Mutational analysis of an antibody Fv designed against a DUF1330 protein

The target was a DUF1330 domain-containing protein from Rhodobacterales.

Target sequence: MTAYAMVTITVTDPDKLAAYREVAGPAMAKHGVSPLAVSGDAQVIEGNGAAPNVTVILQFENREAALGWINDPEIAEVHKMRQAAGDSRIVLM

Starting Fv, with heavy (HC) and light (LC) chains each numbered sequentially: VH: QVQLVQSGAEVKKPGASVKVSCKASGYTFTEYDINWMRQAPGQGLEWMGWIDPLLGETTYADKFQGRVTFTLDTSISTAYMELSRLRSDDTAVYYCARSGYFSPSGFDYWGQGTLVTVSS VL: DVVMTQSPLSLPVTLGQPASISCRSSQSPPFKIRSLLLHWYLQKPGQSPQLLIYLVSNRASGVPDRFSGSGSGTDFTLKISRVEAEDVGVYYCMQALKGIYTFGQGTKLEIK

A model of the two together, with the target as the first chain:
Amino acid sequence: MTAYAMVTITVTDPDKLAAYREVAGPAMAKHGVSPLAVSGDAQVIEGNGAAPNVTVILQFENREAALGWINDPEIAEVHKMRQAAGDSRIVLM
Amino acid sequence: QVQLVQSGAEVKKPGASVKVSCKASGYTFTEYDINWMRQAPGQGLEWMGWIDPLLGETTYADKFQGRVTFTLDTSISTAYMELSRLRSDDTAVYYCARSGYFSPSGFDYWGQGTLVTVSS
Amino acid sequence: DVVMTQSPLSLPVTLGQPASISCRSSQSPPFKIRSLLLHWYLQKPGQSPQLLIYLVSNRASGVPDRFSGSGSGTDFTLKISRVEAEDVGVYYCMQALKGIYTFGQGTKLEIK
Repeated sequence: MTAYAMVTITVTDPDKLAAYREVAGPAMAKHGVSPLAVSGDAQVIEGNGAAPNVTVILQFENREAALGWINDPEIAEVHKMRQAAGDSRIVLM
Repeated sequence: QVQLVQSGAEVKKPGASVKVSCKASGYTFTEYDINWMRQAPGQGLEWMGWIDPLLGETTYADKFQGRVTFTLDTSISTAYMELSRLRSDDTAVYYCARSGYFSPSGFDYWGQGTLVTVSS
Repeated sequence: DVVMTQSPLSLPVTLGQPASISCRSSQSPPFKIRSLLLHWYLQKPGQSPQLLIYLVSNRASGVPDRFSGSGSGTDFTLKISRVEAEDVGVYYCMQALKGIYTFGQGTKLEIK
């Protein structure tokens, strides 16, 4: 069953985000991950706190693919680069 | 239906500046970077840099650092490249092209090119 | 700085015959996934460049299967199994490394 994740990144280092973006695509392709939506213009319409700088909806073939992607040791550096770019949060739905 | 349409050809004198526009349609403008390239007559392609439409951040190739500026007007889905202190060896066709923000691809759609001629 | 070296720079070919273009990067990427950031473009006479192959070996939309890409590390190859008249133009490789995109010098393919 198709799975989804909500991604938020509050960017603190734009150069590191750019470095991550360079390799994010191949890492996603390895596991069949697709970005359904990307926004830098998120607005809080309910709740407290500021909107993150970057919001993404990811699509996965299934939950196992999502866990395979996040836990793959061959692309662990890609995930570390994302985390170094700012406060990164991913919620698997 | 994705299109990148650039402004028309320009003739400039040495020392002047040029500003080339690149208007995007057929996709969500902020989901793709805009890259700028140039190609001198009879020569190969040269990457000039890119602009991040989400954060407004820019990366310029070292050769152009200090002479080139990339800007956006997201309200009209348009990117701009301005090159200052023009020299005769800046005569080239200038291209814009998009690349996916997180998508694994090269430059999948290109503008038609803008000839900039620098002569006295 | 990265230098991308293409070979040959001029490629005359007989219609229906195979063609091969090589591309070599001056820098080795530290990990396998970073070596995948290699793309190929075709610029037909009088046209803008068009994406042909992305991520070493994936054909862009509408690209015939007679085109294939391969390679790893610093060495990459574009192959055309059977050259057709519409394949005439200049072929460029491009690598993304350390936030910088670098094109090769180009290979002009002509029908002889």

All structures and binding changes described here were computed predictions, not measurements.

In trial 1, per the model, HC p.Leu54Asp probably impaired recognition of the target. The CDR-H2 leucine had rested against target Ser39 and Gly40. The mutant could not be placed reliably, so a cost for replacing nonpolar contact with charge could only be inferred. The starting design remained the running best.

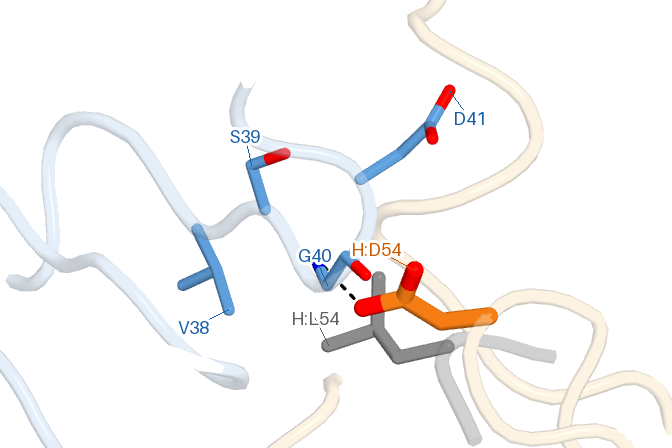
HC p.Leu54Asp near target Val38, Ser39, Gly40 and Asp41, with the old side chain gray, the new one orange and target residues blue. In every panel, a dashed line is a polar contact in that particular model; the text counts only contacts that most of the models share.

Trial 2 scored HC p.Phe102Leu with LC p.Arg34Met and p.Lys98Arg. The predicted verdict was neutral. HC Phe102 in CDR-H3 had contacted target Tyr20, Arg21, Met28, Val38 and Val56, whereas leucine met target Pro35 and Val56 and formed a backbone hydrogen bond with target Gly25. LC Met34 still touched target Val23, and the LC Arg98 backbone bonded to target Glu22. Gains may have offset losses, and none of the mutations was kept.

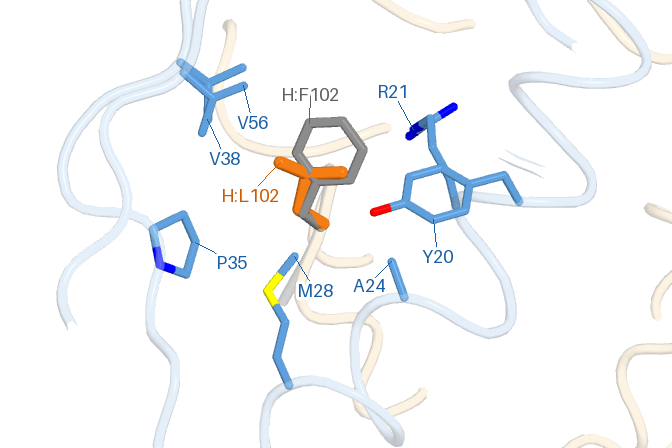
HC p.Phe102Leu among target Tyr20, Arg21, Met28, Pro35, Val38 and Val56.

With LC p.Tyr101Arg in trial 3, predicted affinity rose sharply. The CDR-L3 tyrosine had made no stable target contact, but arginine formed a salt bridge with target Glu22. This charge pair apparently outweighed the lost hydrogen bond between that glutamate and the LC Gly99 backbone. HC Phe102 also gained contact with target Pro35 and a backbone bond with target Gly25. The mutant became the running best.

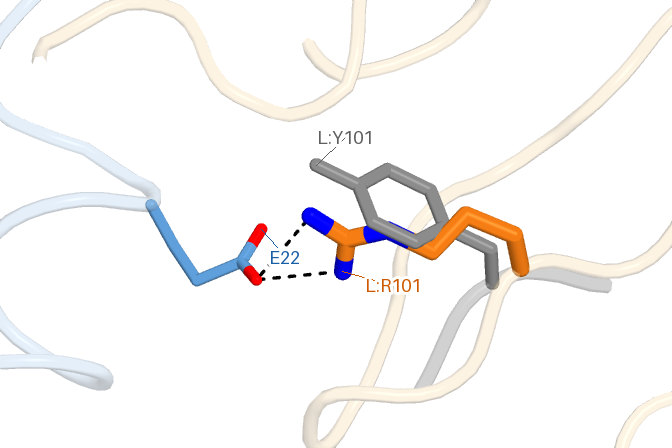
LC p.Tyr101Arg beside target Glu22.

In trial 4, per the model, HC p.Thr30Asn, p.Ile34Thr and p.Leu54Ile together probably enhanced recognition. In CDR-H1, HC Asn30 made a hydrogen bond to target Asp41 that threonine had lacked, while HC position 34 stayed out of steady contact. HC Ile54 retained target Gly40 but not Ser39, and neighboring HC Leu55 gained target Pro14 and Leu17. No single mutation could be credited, and all three were carried forward.

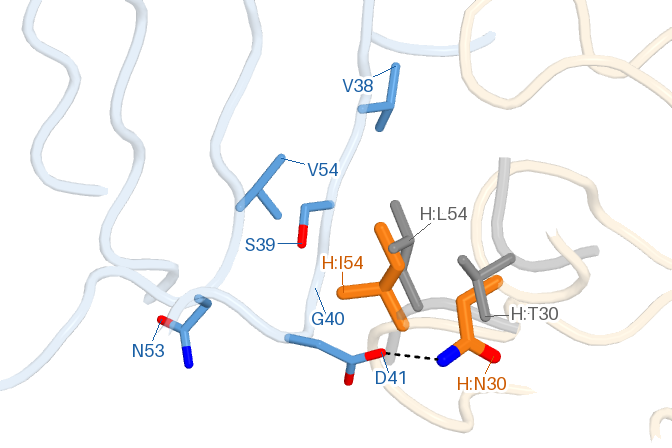
HC p.Leu54Ile and p.Thr30Asn near target Val38, Ser39, Gly40 and Asp41.

Trial 5 scored HC p.Tyr101Trp, and the computed verdict was neutral. Tryptophan preserved the CDR-H3 tyrosine's contacts with target Arg21 and Val38, including the backbone bond to the former, and also reached target Leu17 and Val54. HC Phe102, however, lost target Tyr20 and Arg21, suggesting that the larger ring mostly redistributed the packing. The running best was unchanged.

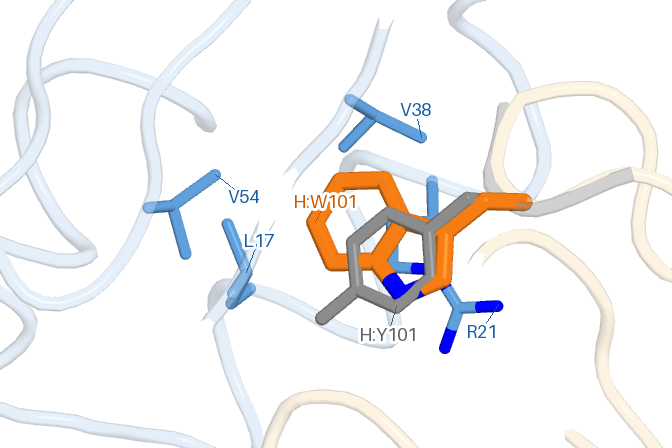
HC p.Tyr101Trp with target Leu17, Arg21, Val38 and Val54.

With HC p.Glu31Asp, p.Leu55Ile and p.Tyr101Val in trial 6, predicted affinity fell sharply. HC Glu31 and Tyr101 had both lain against target Val38, the tyrosine also against target Arg21, and HC Leu55 against target Pro14 and Leu17. Shorter or differently branched side chains may have filled these sites poorly, but no dependable complex emerged to show which mattered. The set was discarded.

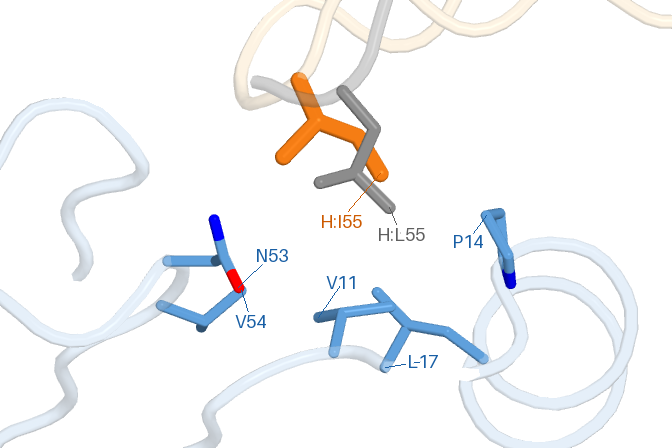
HC p.Leu55Ile near target Val11, Pro14 and Leu17.

In trial 7, per the model, HC p.Gly56Lys, p.Glu57Arg and p.Tyr101Trp with LC p.Phe31Asn probably enhanced recognition. In CDR-H2, HC Lys56 formed a salt bridge with target Asp41 where glycine had made no lasting contact, although HC Asn30 lost its bond to that aspartate. HC Glu57 had sat near the like-charged target Asp15, with which arginine now paired. HC Trp101 added target Leu17, and LC Asn31 in CDR-L1 replaced packing against target Glu77 with a hydrogen bond. Because tryptophan alone had been neutral, better matching of the target's acidic residues was the likelier explanation. All four mutations entered the running best.

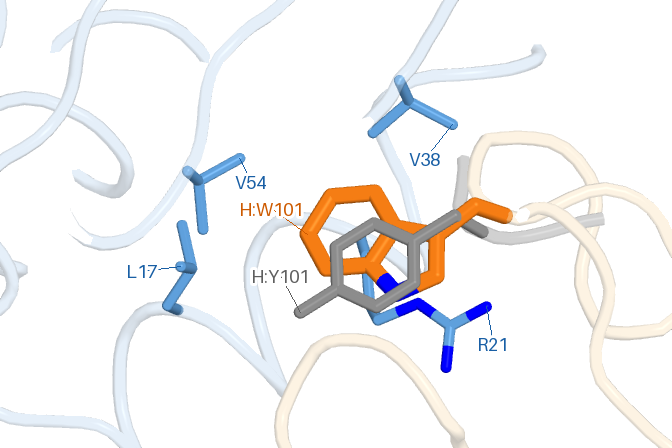
HC p.Tyr101Trp among target Leu17, Arg21, Val38 and Val54.

Trial 8 scored LC p.Arg34Val. The predicted verdict was neutral. The CDR-L1 arginine had contacted target Val23 and formed a salt bridge with target Glu77. Valine only grazed the former, and LC Asn31 lost its bond to the latter, suggesting that interactions with this glutamate contributed little. The mutation was not adopted.

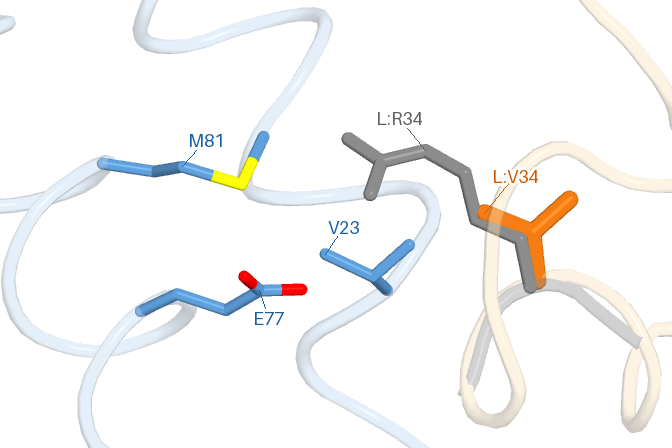
LC p.Arg34Val near target Val23, Glu77 and Met81.

With HC p.Ile54Leu, HC p.Phe102Leu and LC p.Ile33Arg in trial 9, expected affinity fell steeply. HC Leu54 lost target Val54, and HC Leu102 lost target Ala24, Met28 and Val38 along with the backbone bond to target Gly25. LC Ile33 had covered target Val23, Pro26 and Ala27, whereas arginine kept only the proline and lay near the like-charged target Lys30. The salt bridges to target Asp41 and Glu77 also disappeared. Since HC Leu102 had been tolerated in another combination, the loss could not be assigned to it alone. The running best stood.

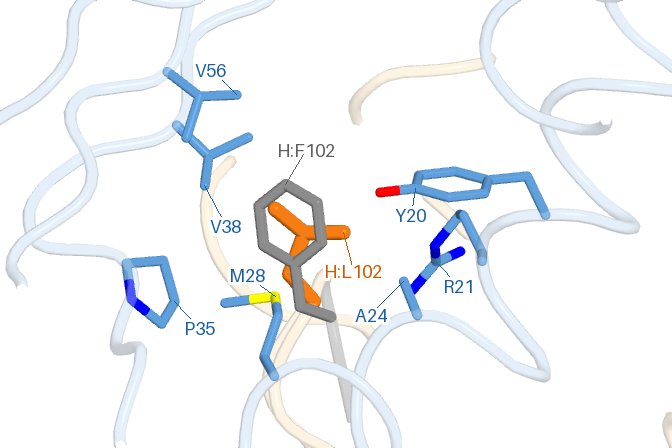
HC p.Phe102Leu with target Ala24, Met28, Pro35, Val38 and Val56.

In trial 10, per the model, HC p.Glu31Arg, HC p.Ile54Leu and LC p.Arg34Glu probably impaired recognition. HC Arg31 kept target Val38 and added Ala37, but HC Leu54 again lost target Val54, and LC Glu34 could not pair with target Glu77. As in trial 9, which shared HC Leu54, the bridge from HC Lys56 to target Asp41 broke. Given trial 8, this plausibly mattered more than the loss at target Glu77. Nothing was retained.

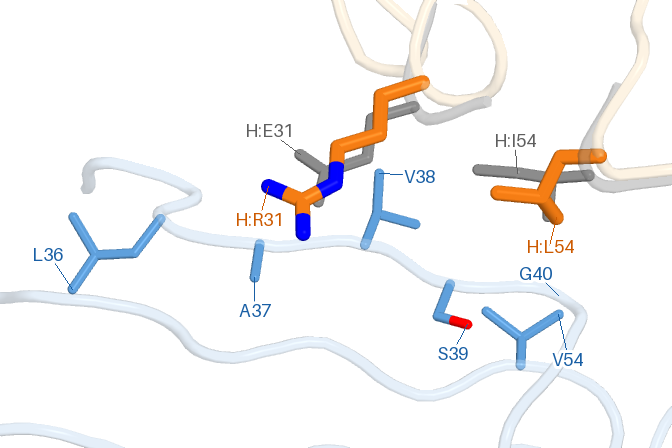
HC p.Ile54Leu and p.Glu31Arg near target Ala37, Val38, Ser39, Gly40 and Val54.

Trial 11 scored HC p.Pro104Gln, with a neutral predicted verdict. The CDR-H3 proline had lain against target Arg21 and Glu22, whereas glutamine contacted target Pro35. HC Arg57 and Ser103 gained hydrogen bonds to the target backbone at Pro14 and Arg21, respectively, while contacts with target Gly40 and Ala27 were lost. The exchange appeared balanced, and proline was kept.

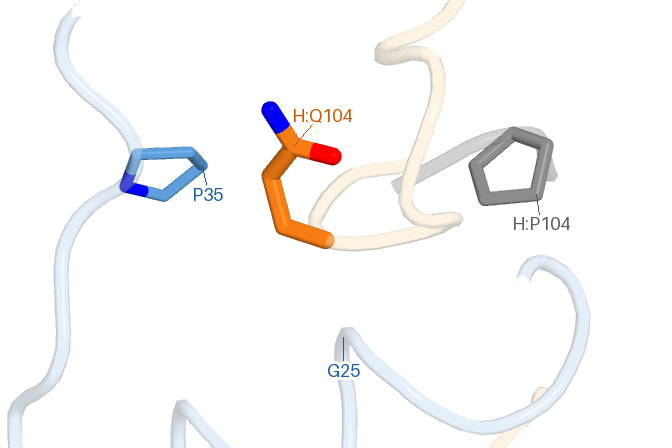
HC p.Pro104Gln near target Gly25 and Pro35, with the old binder superimposed on the new pose.

With HC p.Leu55Trp in trial 12, modelled affinity fell. Leucine had contacted target Leu17 and Ala18, while tryptophan met target Val11, Leu17 and Asn53. HC Ile54 and Phe102 both lost target Val38, and HC Lys56 lost its bridge to target Asp41, suggesting that the bulky ring displaced nearby contacts. The running best kept leucine.

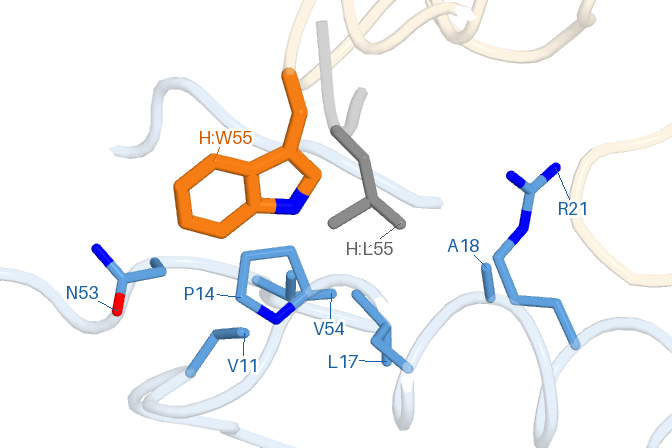
HC p.Leu55Trp among target Val11, Leu17, Ala18 and Asn53.

In trial 13, per the model, HC p.Trp101Ser with LC p.Ile33Phe and p.Arg101His probably impaired recognition severely. Serine only brushed target Arg21 and Val38, which tryptophan had covered along with target Leu17, and histidine did not maintain the bridge to target Glu22. LC Phe33 exchanged target Val23 for Glu74 and Ile75, while HC Phe102 lost target Gly25, Met28 and Pro35. Removing both a large ring and a charge pair was a likely cause, though the effects were not separated. The set was dropped.

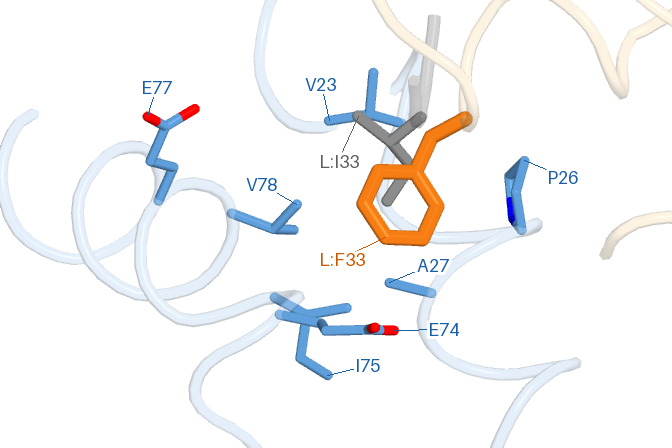
LC p.Ile33Phe near target Val23, Pro26, Ala27, Glu74 and Ile75.

Trial 14 scored HC p.Trp101Arg. The predicted verdict was a large loss. Arginine gave up the ring's contacts with target Leu17, Arg21 and Val38 and bonded instead to the target backbone at Pro35 and Leu36. HC Trp50 also lost target Arg21, and HC Ile54 lost target Ser39 and Gly40. A positive side chain presumably suited neither the nonpolar patch nor the target arginine beside it. Tryptophan was retained.

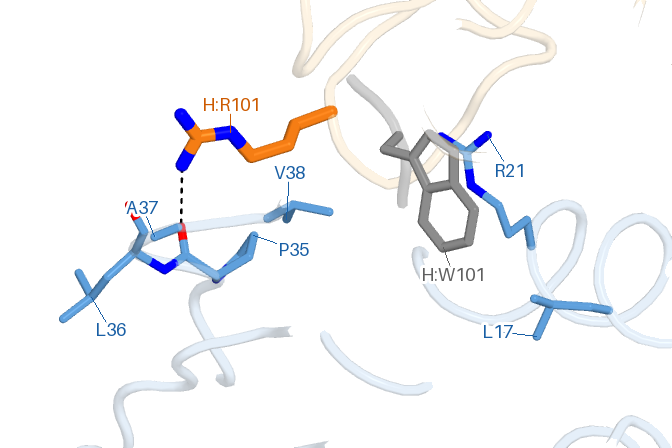
HC p.Trp101Arg with target Leu17, Arg21, Pro35, Leu36 and Val38.

With LC p.Arg101Tyr in trial 15, predicted affinity fell. The restored tyrosine made no stable contact in place of the salt bridge to target Glu22. LC Arg34 switched from target Glu77 to Glu22, and the LC Gly99 backbone bond returned, but these apparently did not compensate. The result agreed with trial 3, and arginine was kept.

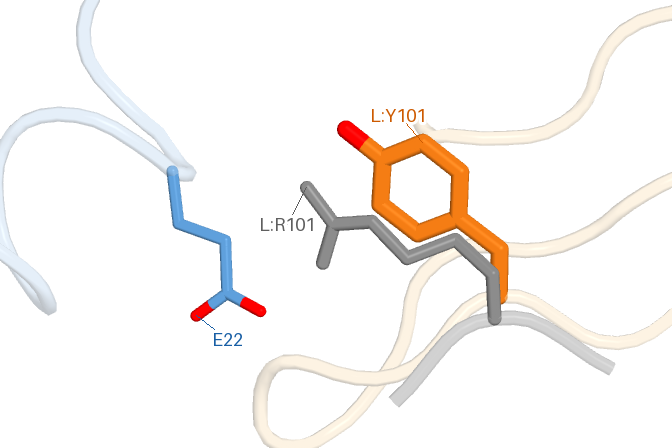
LC p.Arg101Tyr beside target Glu22.

The best design overall arose in trial 7 and was predicted to bind far better than the starting Fv, with a confidently modelled interface. It carried HC p.Thr30Asn, p.Ile34Thr, p.Leu54Ile, p.Gly56Lys, p.Glu57Arg and p.Tyr101Trp, and LC p.Phe31Asn and p.Tyr101Arg.

Final sequence: VH: QVQLVQSGAEVKKPGASVKVSCKASGYTFNEYDTNWMRQAPGQGLEWMGWIDPILKRTTYADKFQGRVTFTLDTSISTAYMELSRLRSDDTAVYYCARSGWFSPSGFDYWGQGTLVTVSS VL: DVVMTQSPLSLPVTLGQPASISCRSSQSPPNKIRSLLLHWYLQKPGQSPQLLIYLVSNRASGVPDRFSGSGSGTDFTLKISRVEAEDVGVYYCMQALKGIRTFGQGTKLEIK

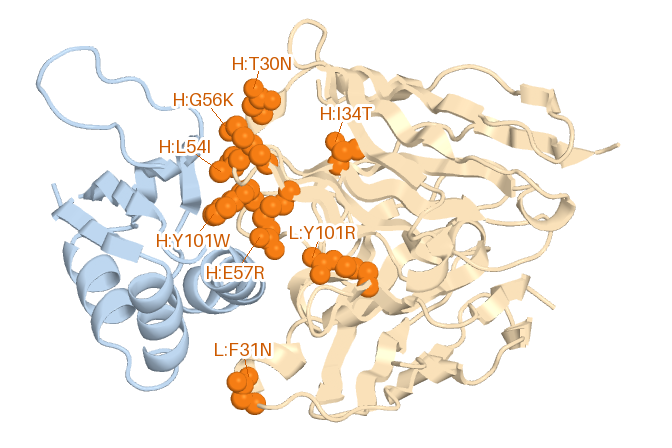
The final complex, with the target pale blue, the binder pale orange and side chains that differ from the start shown as orange spheres.

The predictions favored charge complementarity around a nonpolar core. The clearest preference was for LC Arg101 opposite target Glu22. HC Lys56 and Arg57 paired with target Asp41 and Asp15, though they were introduced only in combination, and the unmutated HC Asp33 and Asp52 paired with target Arg21. The favored core had tyrosine or tryptophan at HC 101 against target Arg21 and Val38, with hydrophobic HC Phe102 reaching target Met28, Pro35 and Val56. Medium-sized aliphatic residues at HC 54, HC 55 and LC 33 covered the surfaces around target Gly40, Leu17 and Pro26, respectively. LC 34 tolerated valine, and HC 104 glutamine. The predictions disfavored aspartate at HC 54, tryptophan at HC 55, arginine at HC 101 and loss of LC Arg101. On the weaker evidence of combined mutations, they also disfavored small residues at HC 101 and a positive charge near target Lys30.